The target is a Phasin domain-containing protein from unclassified Elusimicrobiota.

Target sequence: MRKQKEDVKQQAVESINESIEIGIEAQEKLEEMWQQGIEDSFEAAQSGLRQVRSAAASLGAGMPWAAALQPATDVYYGLQEKNLESARSAAKAAFGVYRKSFAAPVRKMMRERSSRLAEKVGA

Starting minibinder sequence: SDDLKARLISAARTVIEISKKIEDDDDDDDDDEIKALAADTLENLLSFGKALYEEDDDDDEELEEVLDSIEEAIERLRR

This is the structural model for those sequences.
């Protein structure tokens, strides 16, 4: 019957809409997990570098001849810390561009397709 | 999390079952659009389901079975 067939179509689009929203939620959760993983990885690397620098300073303090090397050691570790912070900032920016310029528009497009189809079937 | 995985499995099964109901011999243009959207939705769920499967240390047989069912349904819808 024509009414039963139209009811099945409307049910189908509504169920697809609900499934699109679940997929969007999963996508956003995975992106948050990946972003946190990036931050945790850099935090671990930065903390490790600070610990190595501290250990090197302690060993140098016990070796009077190493005092002459202190300026070069400070430049070396300062550069490594700066490079690591720059890499962290670049990774955050790149992932932010991915989320804003690719992932979010794709989600918006899926919602718009679903909304247009729901209007078409409901009319 | 476990709640999101369960909701994804349920959503996939629902779309698969509804897609079977629409496959019944109807030449309506709306049916073609619904089938296309269902297939694209299942591809999205497949992609995220695979990511969840790889993240989980446990060998989730239910999720693996649903992912296989998704692949079969996509192939059928796009025939």
């Amino acid at each position: 019957m024509r009414k039963q067939k139209e009811d099945v179509k409307q049910q189908a689009v509504e169920s697809i809409n609900e499934s699109i929203e679940i997929g969007i939620e999963a996508q956003e959760k995975l992106e948050e997990m990946w972003q946190q993983g990036i931050e945790d990885s850099f935090e671990a690397a930065q903390s490790g570098l600070r610990q190595v620098r501290s250990a090197a300073a302690s060993l140098g303090a016990g070796m009077p001849w190493a005092a002459a090397l202190q300026p070069a050691t400070d430049v070396y570790y300062g550069l490594q810390e700066k490079n690591l912070e720059s890499a962290r900032s670049a990774a955050k920016a790149a992932f932010g561009v991915y989320r804003k310029s690719f992932a979010a528009p794709v989600r918006k497009m899926m919602r718009e397709r679903s909304s247009r189809l729901a209007e078409k079937v409901g009319a | 999390s476990d709640d999101l995985k369960a909701r994804l499995i349920s959503a996939a099964r629902t779309v698969i079952e509804i897609s079977k109901k629409i496959e019944d011999d109807d030449d309506d243009d709306d049916d073609d659009e619904i089938k296309a959207l269902a297939a694209d939705t299942l591809e999205n769920l497949l992609s995220f389901g695979k990511a969840l499967y790889e993240e989980d240390d446990d060998d989730d047989e239910e999720l693996e079975e649903v992912l296989d069912s998704i692949e079969e349904a996509i192939e059928r819808l796009r025939r």

All structures and effects on binding described here are computed predictions, not laboratory measurements.

## Trial 1: position 14

The edit p.Thr14Lys is a predicted gain for binding. In the binder's first helix, Thr14 only grazes target Ser15, whereas the longer, positively charged lysine forms a salt bridge with target Glu18. That pairing probably helps, as may the new packing of binder Val15 and Ala38 against target Ile16. This variant becomes the template, the best design so far, on which further edits are made.

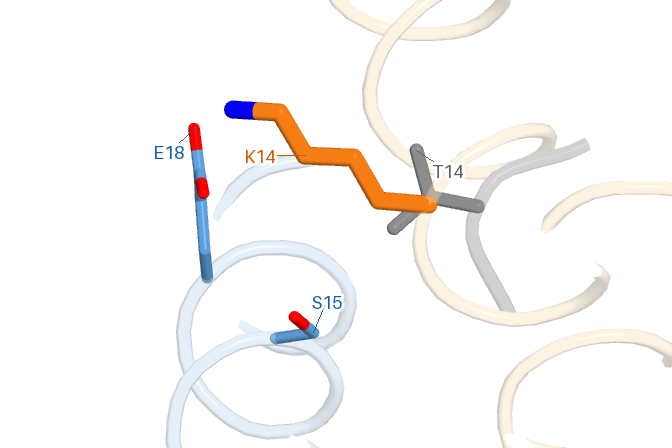
The p.Thr14Lys site, with the old side chain gray, the new one orange, and target Ser15 and Glu18 blue. Dashes in these pictures mark polar contacts in a single prediction; the text follows the consensus of the predictions, so the two can differ.

## Trial 2: positions 34 and 41

In silico, p.Ile34Trp/p.Thr41Ile should sharply lower affinity for the target. In the template's second helix, Ile34 rests against target Lys9, Val13 and Leu117, and Thr41 against target Ser19 and Ile20. The variant cannot be placed reliably on the target, so its contacts are unknown. Tryptophan may be too bulky here, but either edit could be responsible, and both are dropped.

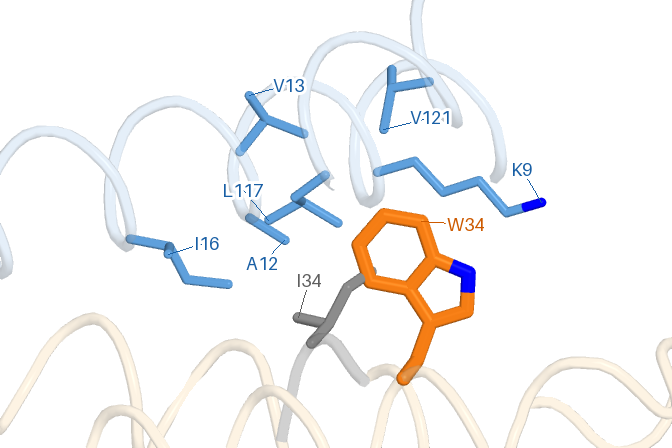
The p.Ile34Trp site among target Lys9, Val13, Ile16 and Leu117.

## Trial 3: positions 26 and 55

Following p.Asp26Ser/p.Glu55Phe, the modelled complex is about equally stable. Binder loop residue 26 gives up a salt bridge to target Lys5, while Phe55 in the second helix lies against target Met33, which the glutamate hardly reaches. The loss and gain may cancel, and the template stays.

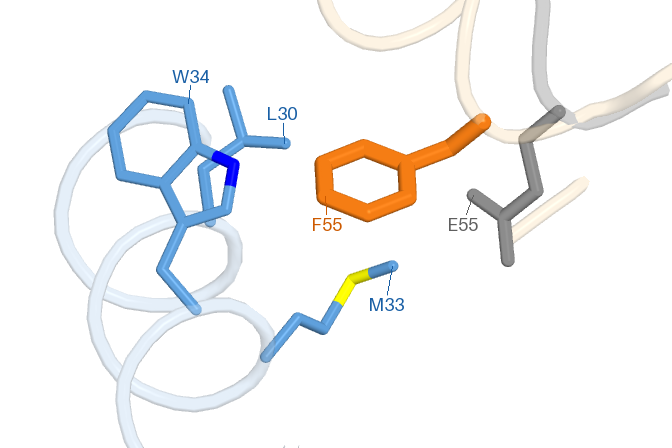
The p.Glu55Phe site beside target Leu30, Met33 and Trp34.

## Trial 4: positions 44 and 45

With p.Asn44Val/p.Leu45His, predicted affinity holds. Both original second-helix residues make only glancing contact. Binder Val44 now meets target Gln27, and His45 hydrogen-bonds to target Ser19, but binder Ala11 loses its backbone hydrogen bond to that serine. This looks like an exchange of partners with little net benefit, and neither edit is kept.

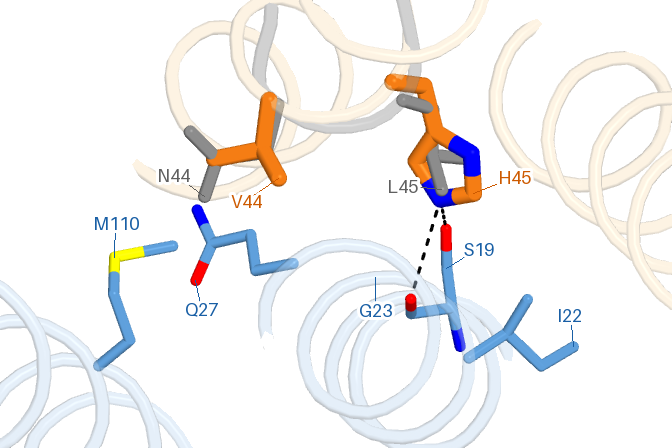
The p.Asn44Val/p.Leu45His sites with target Ser19, Gly23, Gln27 and Met110.

## Trial 5: positions 2 and 5

Of the template and the p.Asp2Asn/p.Lys5Ile variant, the better predicted binder is the variant. Neither first-helix position makes lasting contact with the target before or after, so direct contacts do not explain this. Elsewhere, binder Leu4, Leu52 and Glu55 gain packing against target Lys29, Leu30 and Met33, respectively, while binder Arg7 leaves target Ile22. The binder may sit a little differently. Both edits enter the template.

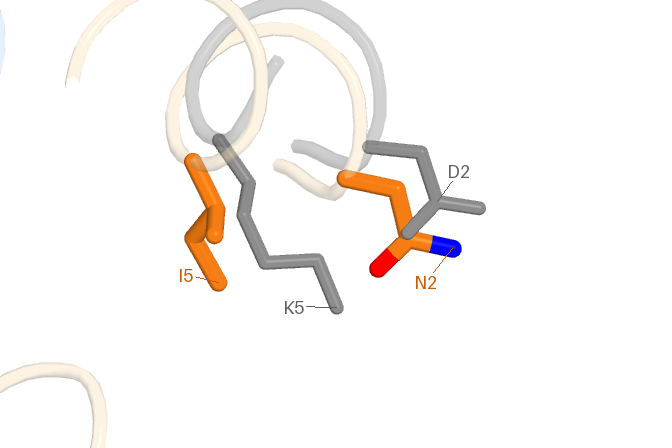
The p.Asp2Asn/p.Lys5Ile sites, with no target residue near enough to draw.

## Trial 6: position 34

The edit p.Ile34Ala is a large predicted loss for binding. No trustworthy arrangement of the complex emerges, but alanine is presumably too short to fill the space isoleucine occupies among target Lys9, Val13 and Leu117. Together with the tryptophan variant, this suggests a site that needs a hydrophobic side chain of closely matched size. The template keeps Ile34.

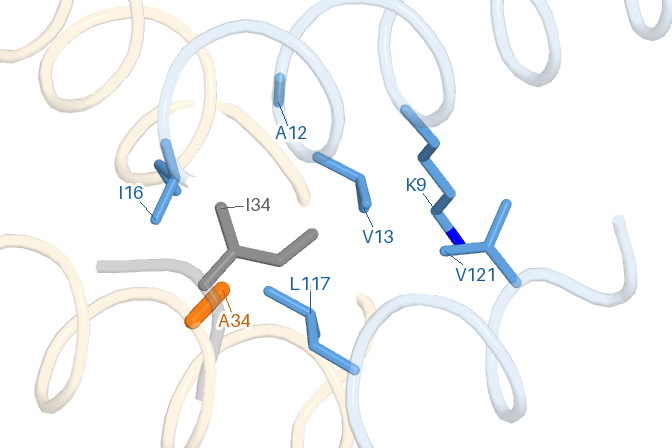
The p.Ile34Ala site among target Lys9, Val13, Ile16 and Leu117.

## Trial 7: position 25

In silico, p.Asp25Leu should leave affinity essentially unaltered. In the binder's loop, aspartate both touches target Lys5 and pairs with its charge. Leucine keeps the packing and extends it to target Val8, while binder Ile22 gains contact with target Ala12. Nonpolar contact seems to make up for the salt bridge and no more, so the edit is set aside.

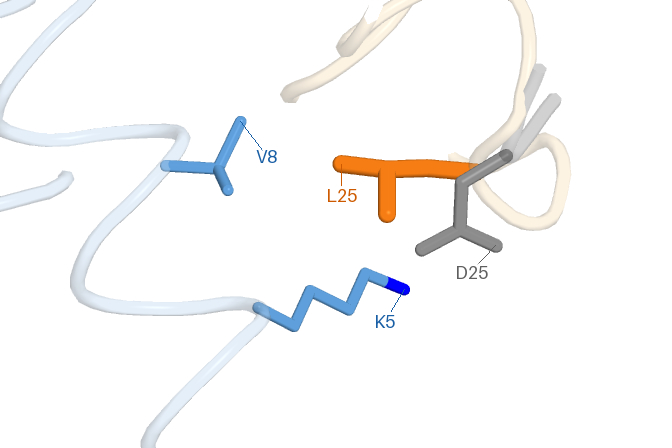
The p.Asp25Leu site beside target Lys5 and Val8.

## Trial 8: positions 25 and 27

Following p.Asp25Leu/p.Asp27Glu, the complex is predicted to be about as stable as before. Both loop positions lose salt bridges to target Lys5; Leu25 again lies against target Lys5 and Val8, and Glu27 finds no regular partner. Binder Asp26 gains a backbone hydrogen bond to target Lys5, and binder Asp31 a salt bridge to target Lys9. This acidic loop appears able to swap partners readily. The template is unchanged.

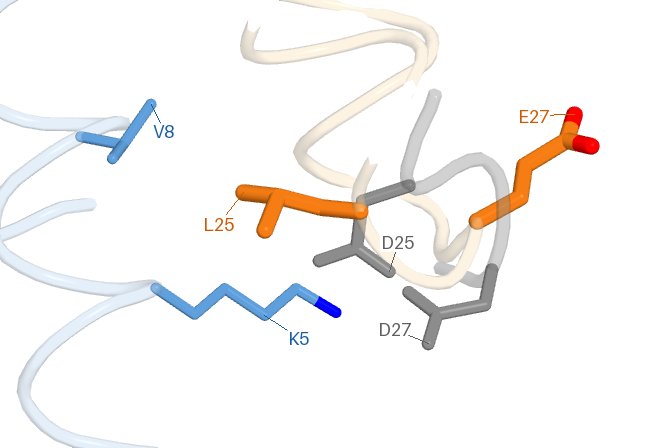
The p.Asp25Leu/p.Asp27Glu sites beside target Lys5 and Val8.

## Trial 9: positions 44 and 45

As a result of p.Asn44Gln/p.Leu45Val, predicted affinity decreases. Binder Gln44 makes fuller contact with target Met110, but the shorter Val45 loses leucine's light touch on target Ser19 and Gly23. Binder Phe48 also leaves target Ala26, although binder Arg7 and Leu8 pick up target Ile22. The lost packing, or valine's weaker preference for helices, may outweigh the gains. Both edits are discarded.

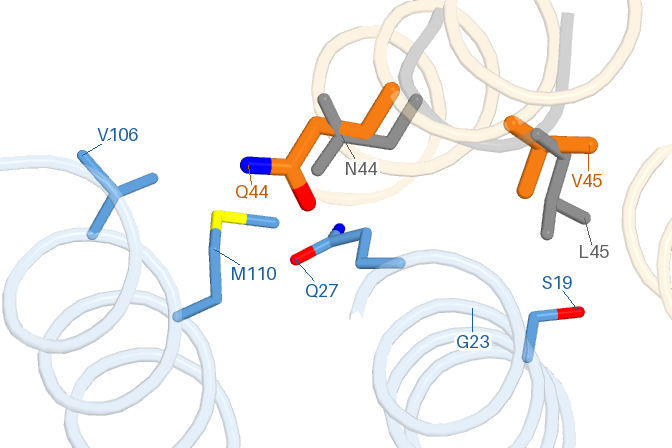
The p.Asn44Gln/p.Leu45Val sites with target Ser19, Gly23 and Met110.

## Trial 10: position 18

Between the template and the p.Ile18Ser variant, neither is the clearly better predicted binder. Ile18 in the first helix sits against target Gln11 and Ala12. Serine keeps the alanine contact and hydrogen-bonds to target Ser15, which may offset its smaller surface and binder Asp30's lost contacts with target Lys9 and Lys120. The template retains isoleucine.

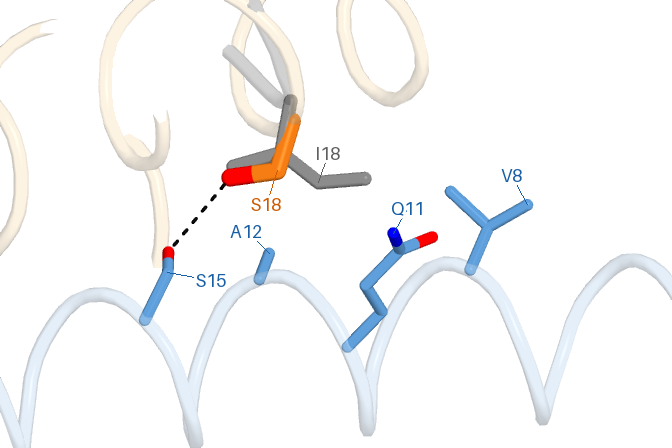
The p.Ile18Ser site with target Gln11, Ala12 and Ser15.

## Trial 11: position 38

The edit p.Ala38Gln is a computed loss for binding. Either side chain at this second-helix position contacts target Ile16. With glutamine, however, binder Val15 loses that same isoleucine, binder Ala11 its backbone hydrogen bond to target Ser19, and binder Asp30 its packing against target Lys120. A larger, polar residue probably crowds a snug nonpolar spot, and alanine stays.

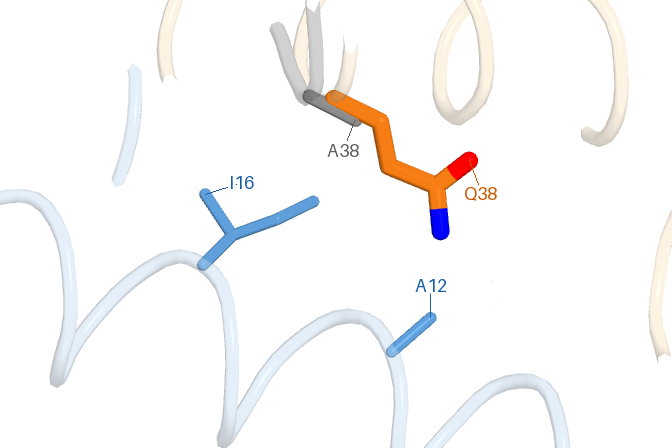
The p.Ala38Gln site beside target Ala12 and Ile16.

## Trial 12: positions 44, 46 and 48

In silico, p.Asn44Phe/p.Leu46Ala/p.Phe48Gln should raise affinity for the target. All lie in the binder's second helix. Where Asn44 only brushes target Met110, Phe44 spreads across target Gly23, Ile24, Gln27 and Met110. Binder Gln48 keeps the old ring's contacts with target Ala26, Gln27 and Leu30 but not Gly23, and position 46 stays off the interface. Binder Glu55 also gains a hydrogen bond to target Trp34.

Glycine leaves a hollow on a helix surface that a flat ring can cover, so Phe44 is a plausible contributor, though its effect is not isolated. All three edits join the template.

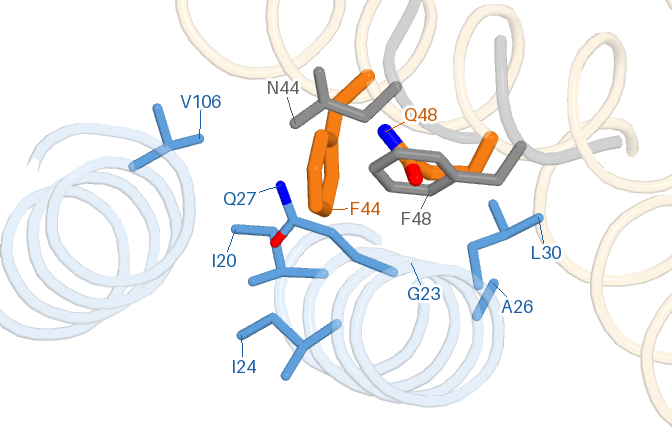
The p.Asn44Phe/p.Phe48Gln sites with target Gly23, Ile24, Ala26, Gln27 and Leu30.

## Trial 13: positions 8, 27 and 55

Following p.Leu8Val/p.Asp27Ser/p.Glu55Arg, the computed stability of the complex is much the same. Binder position 8 in the first helix remains marginal, and loop position 27 has no persistent contact either way. Arg55 still leans on target Met33 but lacks the hydrogen bond to target Trp34, which suggests that bond is dispensable. None of the edits is adopted.

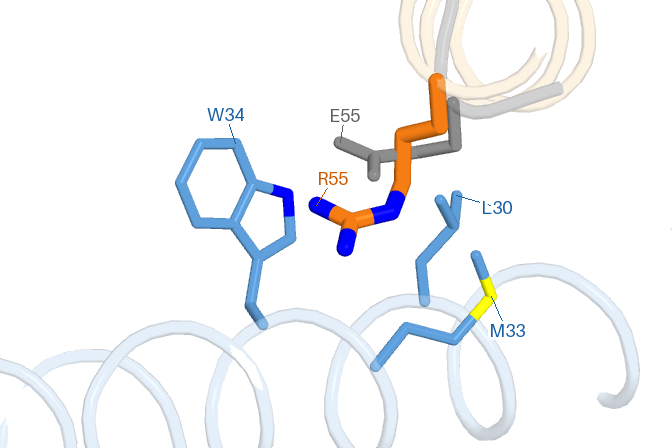
The p.Glu55Arg site beside target Leu30, Met33 and Trp34.

## Trial 14: positions 7 and 37

With p.Arg7Asn/p.Leu37Tyr, expected affinity holds. In the first helix, Asn7 forfeits arginine's salt bridge to target Glu25. In the second, Leu37 nestles among target Ile16, Arg113, Ser114 and Leu117; tyrosine occupies that site, reaches target Ile20 and hydrogen-bonds to target Asn17 and Ser114. These additions may balance the missing bridge and some packing lost by binder Ile34 and Ala38. The template stands.

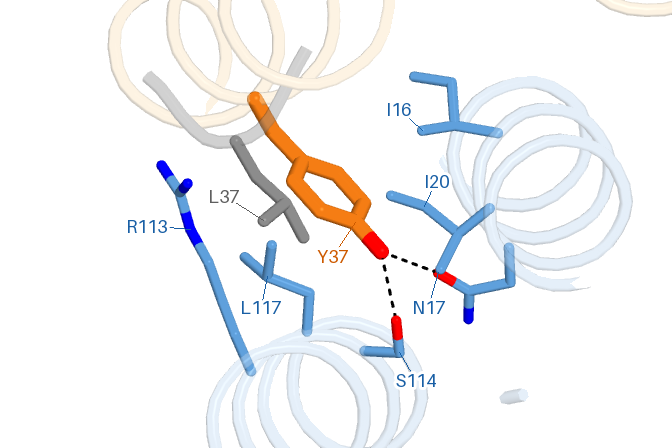
The p.Leu37Tyr site among target Ile16, Asn17, Ile20, Arg113, Ser114 and Leu117.

## Trial 15: position 37

Of the template and the p.Leu37His variant, the better predicted binder is the template. Histidine keeps leucine's neighbors and hydrogen-bonds to target Ser114, but binder Val15 and Thr41 lose packing against target Ser15 and Ser19, respectively. Being less hydrophobic than leucine or tyrosine, histidine may cost more to bury than its hydrogen bond repays. Leucine remains.

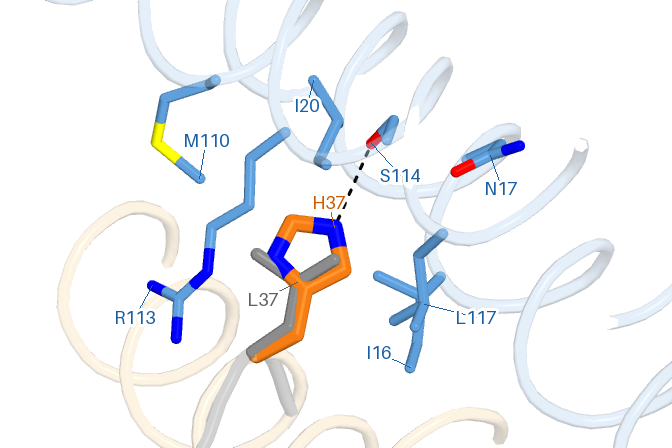
The p.Leu37His site among target Ile16, Arg113, Ser114 and Leu117.

## Trial 16: positions 1, 33 and 48

The combination p.Ser1Trp/p.Glu33Met/p.Gln48Tyr is a large predicted loss for binding. At the binder's tip, Trp1 covers target Lys29, Leu30 and Met33, where serine only skims the lysine. In the second helix, binder Met33 trades a salt bridge to target Lys120 for added packing against target Leu117. Binder Tyr48 hydrogen-bonds to target Gln27 but leaves target Ala26.

Binder Ile34 also loses target Val13, and binder Phe44 loses target Gln27. The added bulk may disturb the fit, though the contacts do not readily explain so large a drop. All three edits are dropped.

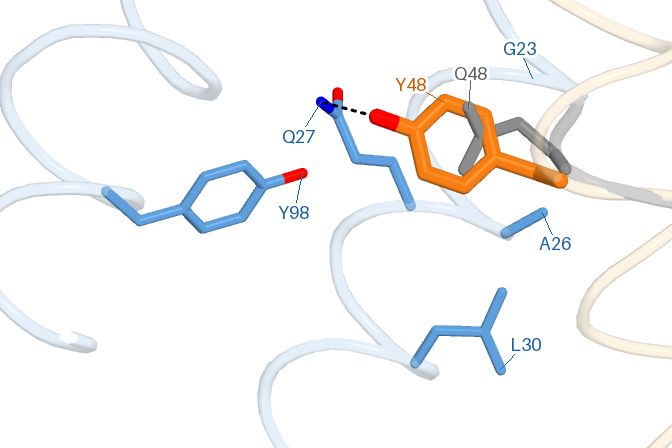
The p.Gln48Tyr site with target Ala26, Gln27, Leu30 and Tyr98.

## Trial 17: positions 15, 33 and 51

In silico, p.Val15Ala/p.Glu33Met/p.Ala51Met should not appreciably alter affinity. Ala15 in the first helix gives up valine's packing against target Ser15 and Ile16, while Met51 in the second meets target Leu30 and Trp34, just as alanine does. Binder Met33 again exchanges its salt bridge for packing, hinting that this edit alone does not account for the previous loss. New contacts elsewhere, including a salt bridge from binder Asp31 to target Lys5, may compensate. These edits are not carried forward.

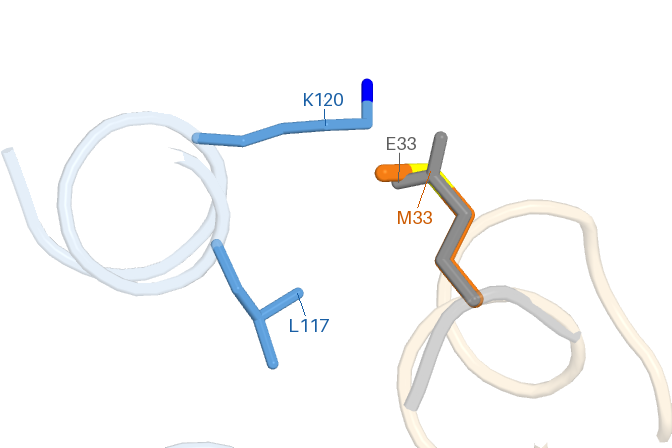
The p.Glu33Met site beside target Leu117 and Lys120.

## The final design and what the target favors

The best design is the template from trial 12, carrying p.Asp2Asn/p.Lys5Ile/p.Thr14Lys/p.Asn44Phe/p.Leu46Ala/p.Phe48Gln. It is predicted to bind far better than the start, with a confidently modelled interface.

Final sequence: SNDLIARLISAARKVIEISKKIEDDDDDDDDDEIKALAADTLEFLASQGKALYEEDDDDDEELEEVLDSIEEAIERLRR

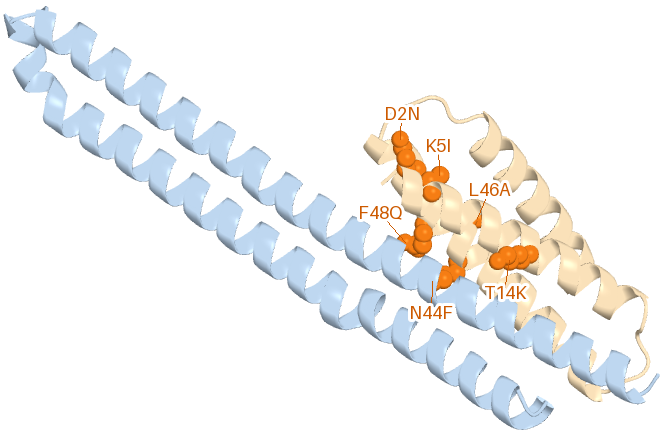
The final complex, with the target pale blue, the binder pale orange and side chains that differ from the start as orange spheres.

The predictions favor a closely fitted hydrophobic center on the binder's second helix: medium-sized Ile34 against target Val13 and Leu117, nonpolar Leu37 among target Ile16, Arg113 and Leu117, and small Ala38 against target Ile16. Further along, they favor aromatic Phe44 over target Gly23 in combination with Ala46 and Gln48. On the first helix, they favor a positive residue 14 within reach of target Glu18 and, for unclear reasons, Asn2 with Ile5. The binder's acidic loop and positions 18 and 55 appear tolerant of change.

The predictions argue against alanine at binder position 34, histidine at 37 and glutamine at 38. They also disfavor the combinations Trp34 with Ile41, Gln44 with Val45, and Trp1 with Met33 and Tyr48. Overall, they favor preserving the central packing over adding a hydrogen bond at its expense.